Scientist: The target is fungal FK506-binding protein 1B, with this sequence: MGLEKQTLRMGNGKDHPQPGDPVELNYTGYLYDESNPDHHKGKEFDSSKRRGPLKATIGAGDVIRGWDEGVRQMSLGEKAILTMSGEYAYGEKGFPGLIPPNASLVFEVELLKIKDHGLD

The starting minibinder is: MEEELKKLFDKFKKMAGDDEELHRKLDEIEENYIETGDEEKMQEMMAEVIKETDKLSTVLVVTKMQNFLDQ

Co-folded model of the target and the binder:
């Protein structure tokens, strides 16, 4: 499995985040469920819905590897499913009580902004 | 190590904003880890807090905590 991206809504096709770029994202994260035909979305474990868009820097180690690599494949305005094996996520340890060991994850992600505000 | 732990939990409190109950829960987790050194228990306590609030980003909190524990 590794890391796979499936586009749900095309972005502008030209503006992609580079390492070091600040980005803003909406997302919902699920445990992988092979039996669910809706993109294998299992139990939801995280969402930006109530907090507003997440702000992060790509390639800085602030987020999991699957995001650092997967979001770089997205263009501005794109909505996509990122499906990833545990190696791209929280690994062999997982996170006790929340993420099982070696858990594969599914994220629905929308790339809202790339460094185009110039301030900060 | 105790300085780095404080820095980590200060970041979580910043995410919590002015939620004083969430601040107290975060303090309990930090204090328990200082007393016991039990990494798995700290993660389990944090997982329960994450489930009880919408103010903490799981992606950011879990990643930062794992980075702390892996060093």
């Amino acid at each position: 499995m590794g890391l796979e991206k499936q586009t749900l809504r095309m972005g502008n096709g030209k503006d992609h985040p580079q390492p070091g770029d600040p980005v803003e994202l909406n997302y919902t994260g699920y445990l992988y469920d092979e039996s669910n035909p809706d993109h294998h979305k299992g139990k939801e474990f995280d969402s930006s819905k109530r907090r507003g868009p997440l702000k992060a820097t790509i390639g800085a180690g602030d987020v999991i590897r699957g995001w650092d690599e997967g979001v770089r494949q997205m263009s501005l305005g794109e909505k996509a499913i990122l499906t990833m094996s545990g190696e791209y996520a929280y690994g062999e340890k997982g996170f006790p009580g929340l993420i099982p060991p070696n858990a594969s994850l599914v994220f629905e992600v929308e790339l809202l902004k790339i460094k185009d505000h110039g301030l900060d | 190590m105790e300085e780095e732990l404080k820095k980590l939990f200060d970041k979580f409190k910043k995410m919590a904003g002015d939620d004083e109950e969430l601040h107290r829960k975060l303090d309990e987790i930090e204090e328990n880890y200082i007393e016991t050194g039990d990494e798995e228990k700290m993660q389990e306590m944090m997982a329960e807090v994450i489930k009880e609030t919408d103010k903490l980003s799981t992606v950011l909190v879990v990643t930062k905590m794992q980075n702390f524990l892996d060093q």

Colleague: All the structures and binding outcomes here are computed predictions, with no experimental measurements behind them.

Scientist: Do the binder edits M46W, L56Q and Q66L bring about stronger predicted binding than the starting design has?

Colleague: No, predicted binding weakens, so we keep the starting design. Binder W46 still touches target F95, and Q56 retains the backbone hydrogen bond to target R51. In helix 4, Q66L trades a hydrogen bond to the backbone of target G94 for packing against Y90. That may be a poor exchange, but the edits aren't separated.

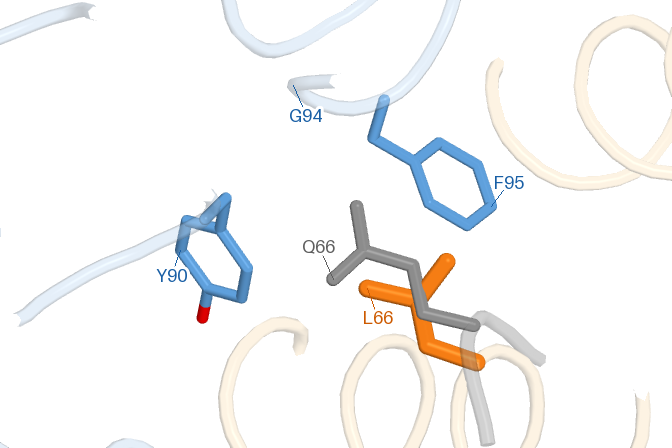
Q66L near target Y90, G94 and F95, with the old side chain gray, the new one orange and target residues blue. Only one of the repeated predictions is pictured each time, with dashes for its possible hydrogen bonds; only those that persist from model to model count as bonds in the text.

Scientist: Could you check whether I50W, L56Y and Q66W give the target a stronger predicted partner?

Colleague: No, a far weaker one in the predictions, so they are dropped. The original residues meet target L98, R51 and G94, respectively, but the variant can't be placed reliably. Three large aromatics may be hard to accommodate, though there are no dependable contacts to confirm it.

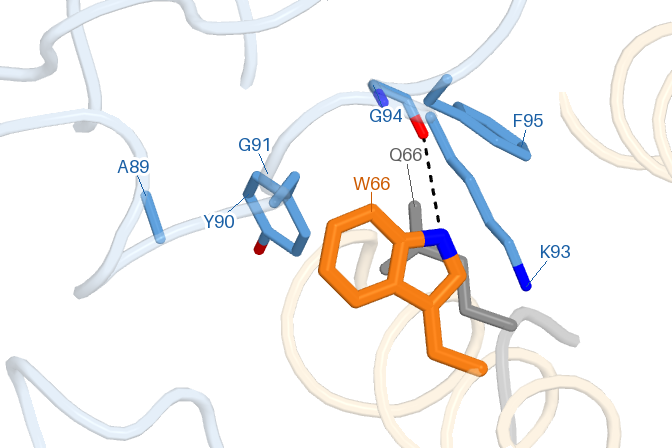
Q66W with target Y90, K93, G94 and F95.

Scientist: Is the S57K, V59F and Q66M variant predicted to be a stronger binder than the start?

Colleague: No, it is predicted to be far weaker, and the start stays. Originally, binder S57 hydrogen-bonds to target Y27, Q66 bonds to target G94, and V59 nestles against target Y27, V63 and W67. Phenylalanine might overfill that hydrophobic pocket, but the variant's placement is again too uncertain to tell.

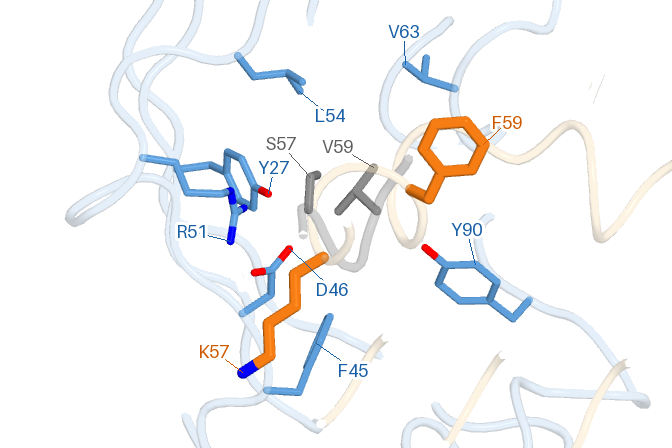
V59F and S57K with target Y27, F45, D46, R51 and V63.

Scientist: If we swap in A47Y, K51V and S57N, does the modelled hold on the target change?

Colleague: Yes, the modelled hold loosens, so we discard them. In helix 3, V51 gives up lysine's hydrogen bond to the backbone of target G97, although binder Y47 supplies one. Binder N57 still bonds to target Y27 and adds L54. Elsewhere, binder T58 loses its packing with target F45 and its backbone bond to D46, which may outweigh the gains.

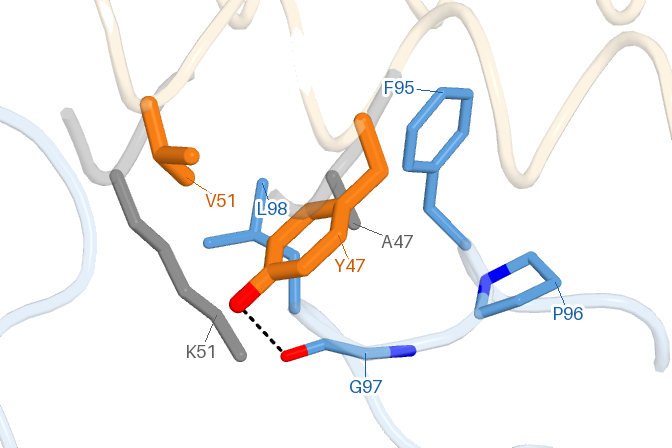
A47Y and K51V beside target F95, P96, G97 and L98.

Scientist: Do L56F, S57D and V62Y produce stronger predicted binding?

Colleague: Yes, stronger binding is predicted, making this the best design so far. Binder F56 keeps the backbone bond to target R51. Binder D57 keeps the bond to target Y27 and gains a salt bridge with R51, despite lying near the negative D46. Binder Y62 retains valine's contacts with target Y90 and F95, reaches I64 and hydrogen-bonds to the Y90 backbone. Both charge pairing and the larger ring plausibly help.

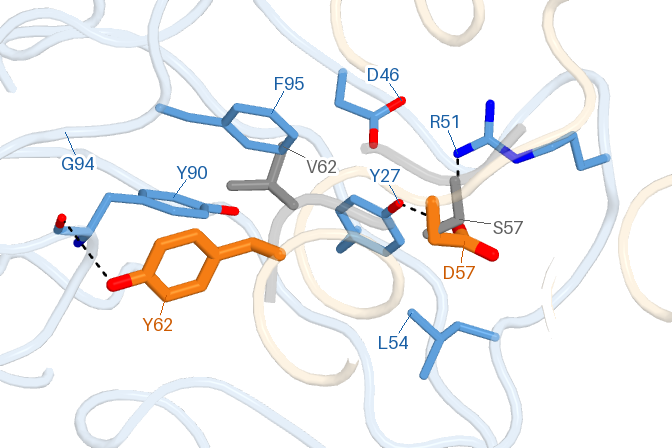
V62Y and S57D with target Y27, D46, R51, Y90 and F95.

Scientist: Building on that, could you check whether Q43Y, E44F and D57R make a stronger predicted partner?

Colleague: No, a much weaker one is predicted, and none is kept. Binder Y43 and F44 still lie against target P96. However, R57 loses aspartate's bond to target Y27 and puts a positive charge beside R51. Binder D54 loses its salt bridge to that arginine too, so disrupted charge pairing is a likely contributor.

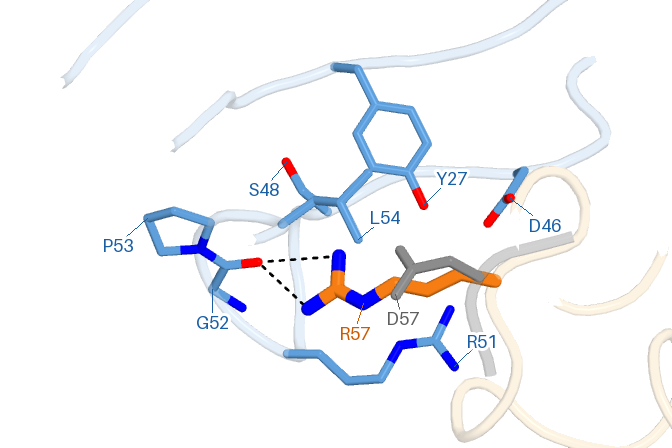
D57R among target Y27, D46, R51, G52 and L54.

Scientist: Is the variant with T63V alone a stronger predicted binder than the best design so far?

Colleague: No, it is computed to be weaker, so threonine stays. Both side chains touch target D62 and V63, and valine adds I64. Meanwhile, binder N67 loses its bond to the backbone of target G61, and binder V59 exchanges target V63 for F107. Those indirect changes might explain the cost.

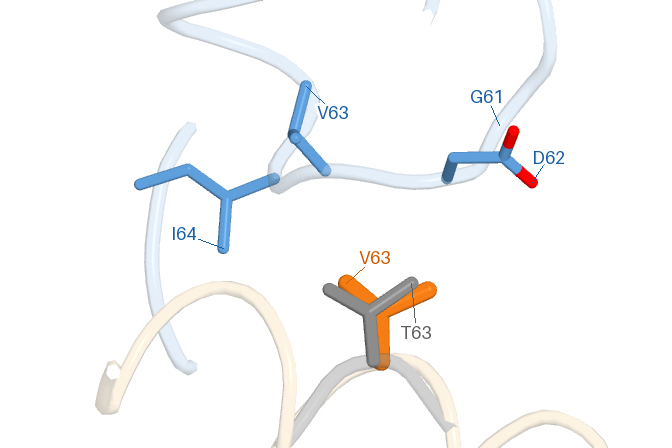
Binder T63V beside target G61, D62, V63 and I64.

Scientist: If we swap in E44Q, is the binder expected to hold on any differently?

Colleague: Not really; the expected hold is about the same, and E44 remains. Either side chain rests against target P96 from helix 3, suggesting that this contact doesn't need the negative charge.

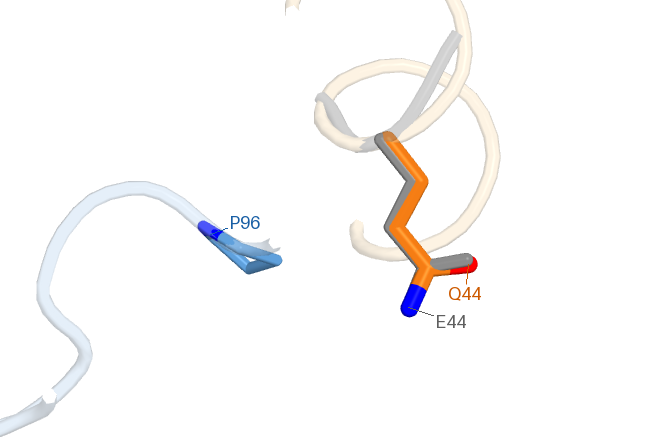
E44Q next to target P96.

Scientist: Does T58V bring about stronger predicted binding?

Colleague: Yes, predicted binding strengthens, and V58 is carried forward. This helix 4 position sits among target F45, D46, Y90, F95 and L98. Valine gives up threonine's side-chain hydrogen bond to D46 but keeps the backbone one, while binder A47 gains contact with target L98. Replacing a hydroxyl with a methyl preserves the branched shape and probably suits these largely hydrophobic surroundings.

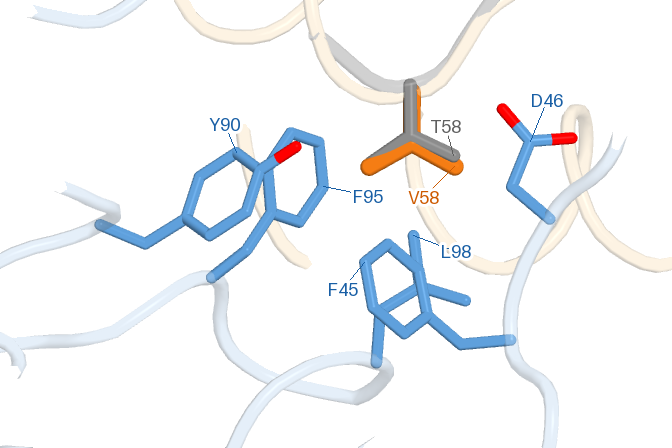
T58V among target F45, D46, Y90, F95 and L98.

Scientist: Could you check whether E44D, A47I and I50L give the target a stronger modelled partner?

Colleague: No, the modelled partner is far weaker, so we leave them out. The shorter D44 falls out of steady contact with target P96. Binder I47 meets target F95 and P96 instead of G97 and L98, and L50 loses target L98. Binder K51 also loses its hydrogen bond to target G97. Helix 3 appears to fit this target loop less well.

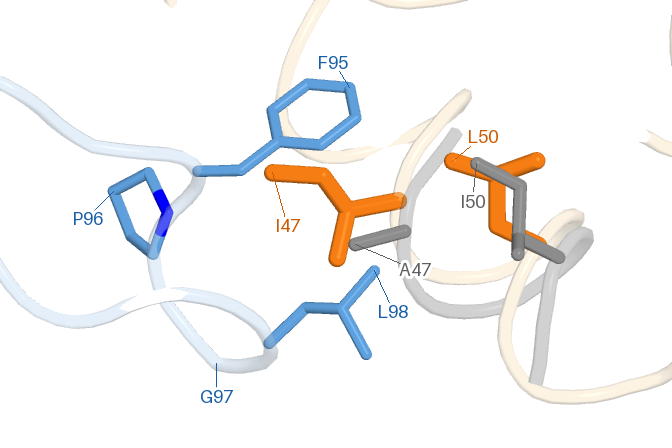
A47I and I50L facing target F95, P96, G97 and L98.

Scientist: With V58 now present, is the T63V variant a stronger predicted binder?

Colleague: No, it is predicted to be about equivalent, so T63 stays. Valine again adds target I64 to the contacts with target D62 and V63. This time binder N67 keeps its hydrogen bond, which may be why the earlier penalty is absent.

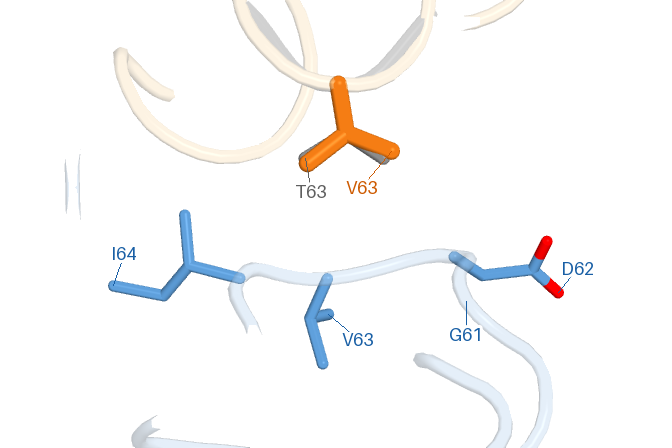
Binder T63V with target G61, D62, V63 and I64.

Scientist: If we introduce K6R, L60I and Y62T, does the predicted hold change?

Colleague: Yes, the binder is predicted to lose some hold, and these edits are set aside. Position 6, in helix 1, has no lasting target contact either way. Binder I60 keeps target L54 and adds D62. Binder T62 still hydrogen-bonds to target Y90 but no longer reaches I64, and binder V58 loses target Y90. Removing the ring may loosen the surrounding packing.

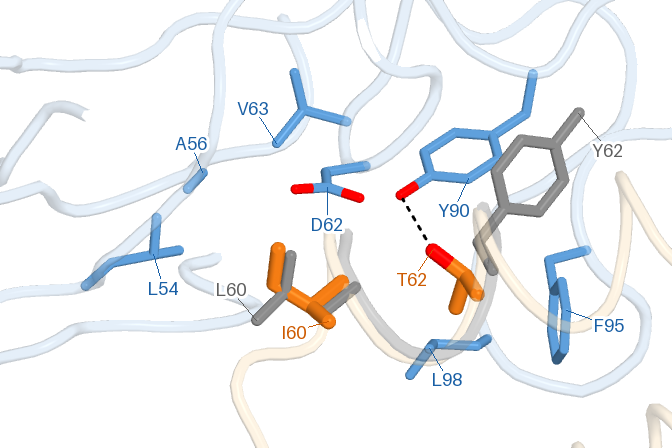
Y62T and L60I near target L54, D62, Y90 and F95.

Scientist: Does F56D lead to stronger computed binding than the best design so far?

Colleague: No, computed binding weakens sharply, so F56 stays. Aspartate in this binder loop only grazes target D46 and R51, and the backbone bond to R51 disappears. Binder D54 also loses target R50, and binder V61 loses target F95. Phenylalanine may support the loop's shape, even though its own target contact comes through the backbone.

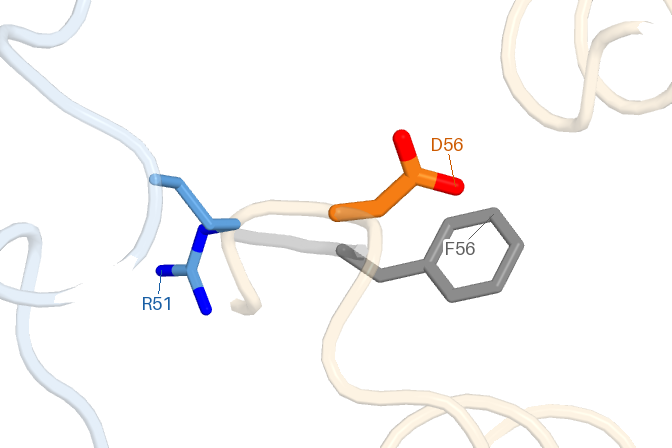
F56D beside target R51.

Scientist: Is the A47L variant expected to be a stronger binder?

Colleague: No, it is expected to be far weaker, and we keep alanine. Leucine adds target F95 to the contacts with G97 and L98, but its neighbours suffer. Binder Q43 loses target P96, I50 loses target L98, and K51 loses its bond to target G97. The extra bulk probably props helix 3 away from the loop.

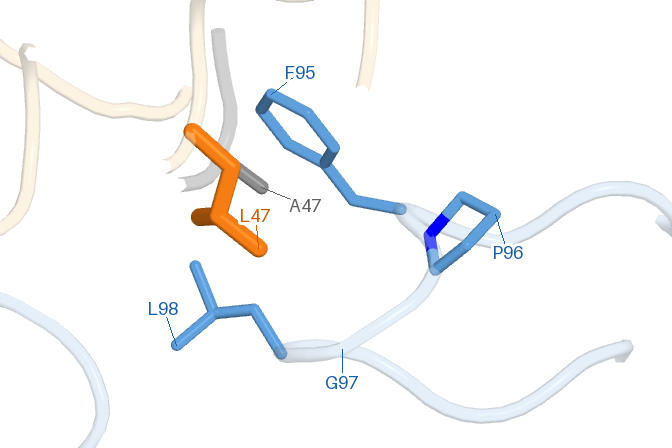
A47L against target F95, P96, G97 and L98.

Scientist: If we swap in E44L, T63V and N67K, does the modelled binder hold on differently?

Colleague: Yes, it is modelled to hold on better, and all three join the best design so far. Binder L44 still touches target P96, and binder V63 adds target I64. K67, in helix 4, retains the bond to the backbone of target G61 and gains a salt bridge with D62. That charge pair is a plausible explanation, but this step doesn't isolate it.

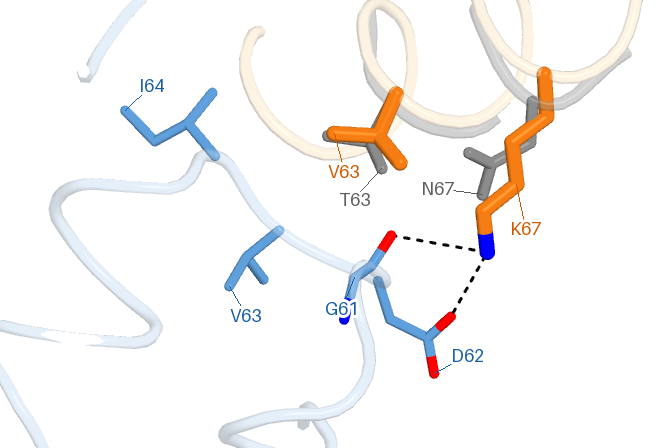
Binder T63V and N67K with target G61, D62, V63 and I64.

Scientist: Could you check whether K55D, Y62P and K67N make a stronger predicted partner than that?

Colleague: No, the prediction is a far weaker partner, so they are discarded. Binder position 55 only brushes target R51 in either form, while N67 forfeits the salt bridge with target D62. Binder P62 keeps target F95 but loses I64 and Y90. Proline also lacks a backbone amide hydrogen and may distort helix 4.

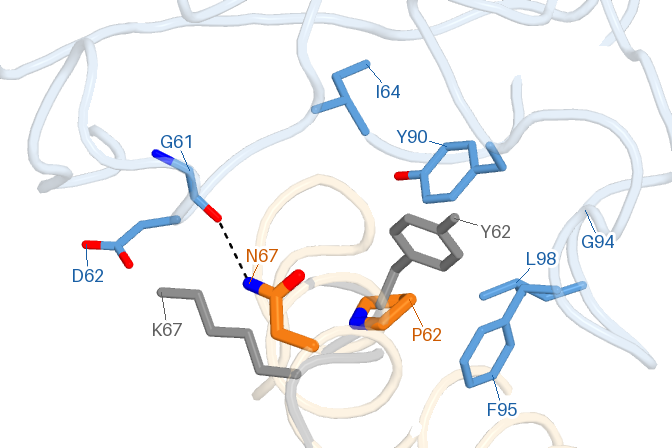
Y62P and K67N near target G61, D62, I64, Y90 and F95.

Scientist: Is the A47Y, V58G and V63T variant a stronger binder in the predictions?

Colleague: No, it is predicted to be much weaker, and nothing carries forward. Binder G58 keeps the backbone bond to target D46 but loses all of valine's packing. Binder Y47 still meets target G97 and L98, and T63 trades target I64 for a hydrogen bond to Y90. The binder shifts, and its K51 loses the bond to target G97. An emptied pocket and crowding at position 47 could both contribute.

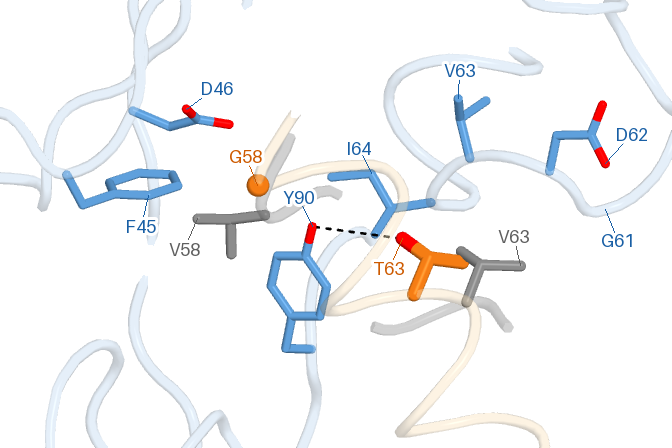
Binder V58G and V63T with target F45, D46, D62, I64 and Y90.

Scientist: If we put in K51L, D54E and V58L, is the computed hold any different?

Colleague: Yes, the computed hold is weaker, so we drop them. Binder L51 touches target L98, but its side chain can't hydrogen-bond to G97. E54, in the binder loop, moves the salt bridge from target R51 to R50. Binder L58 reaches target I99 and stops packing against D46, though the backbone bond survives. Any of these could account for the decline.

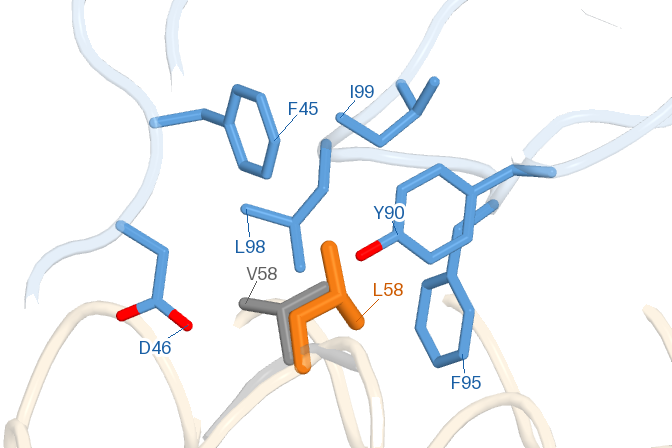
V58L among target F45, D46, Y90, F95, L98 and I99.

Scientist: Which design comes out best overall?

Colleague: The one carrying E44L, L56F, S57D, T58V, V62Y, T63V and N67K. It is predicted to bind far better than the start, with a confidently modelled interface: MEEELKKLFDKFKKMAGDDEELHRKLDEIEENYIETGDEEKMQLMMAEVIKETDKFDVVLVYVKMQKFLDQ

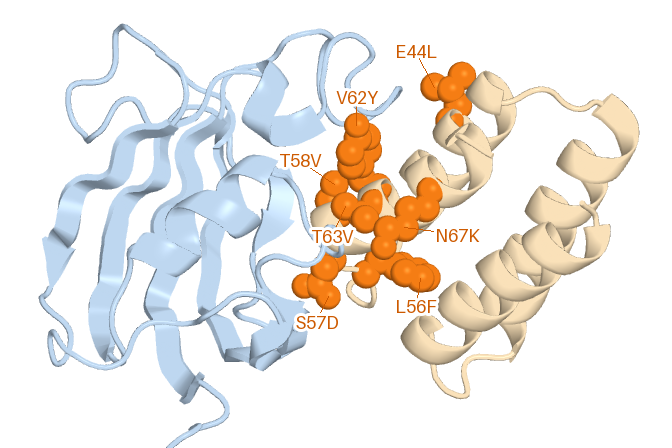
The whole final complex, with the target pale blue, the binder pale orange and side chains that differ from the start as orange spheres.

Scientist: What does this target want from a binder?

Colleague: The predictions favor compact hydrophobic side chains on helix 4, with binder V58 among target F45, Y90, F95 and L98, and binder V59 against target V63, I64 and W67. Binder Y62 adds aromatic packing and a bond to the backbone of target Y90. Around that core, they favor complementary charges, with binder D54 and D57 facing target R51 and binder K67 facing target D62. Support for Y62, D57 and K67 comes from combined edits, whereas single edits support A47, F56 and V58.

Along helix 3, they favor a small residue at 47, which seems to let binder I50 lie against target F95 and L98 while K51 bonds to the backbone of target G97. Binder position 44 is more tolerant, and the effect of valine at 63 depends on context. They argue against bulk at 47 and aspartate at 56 and, less certainly because the edits come in groups, against positive charge at 57, glycine or leucine at 58, phenylalanine at 59, and threonine or proline at 62.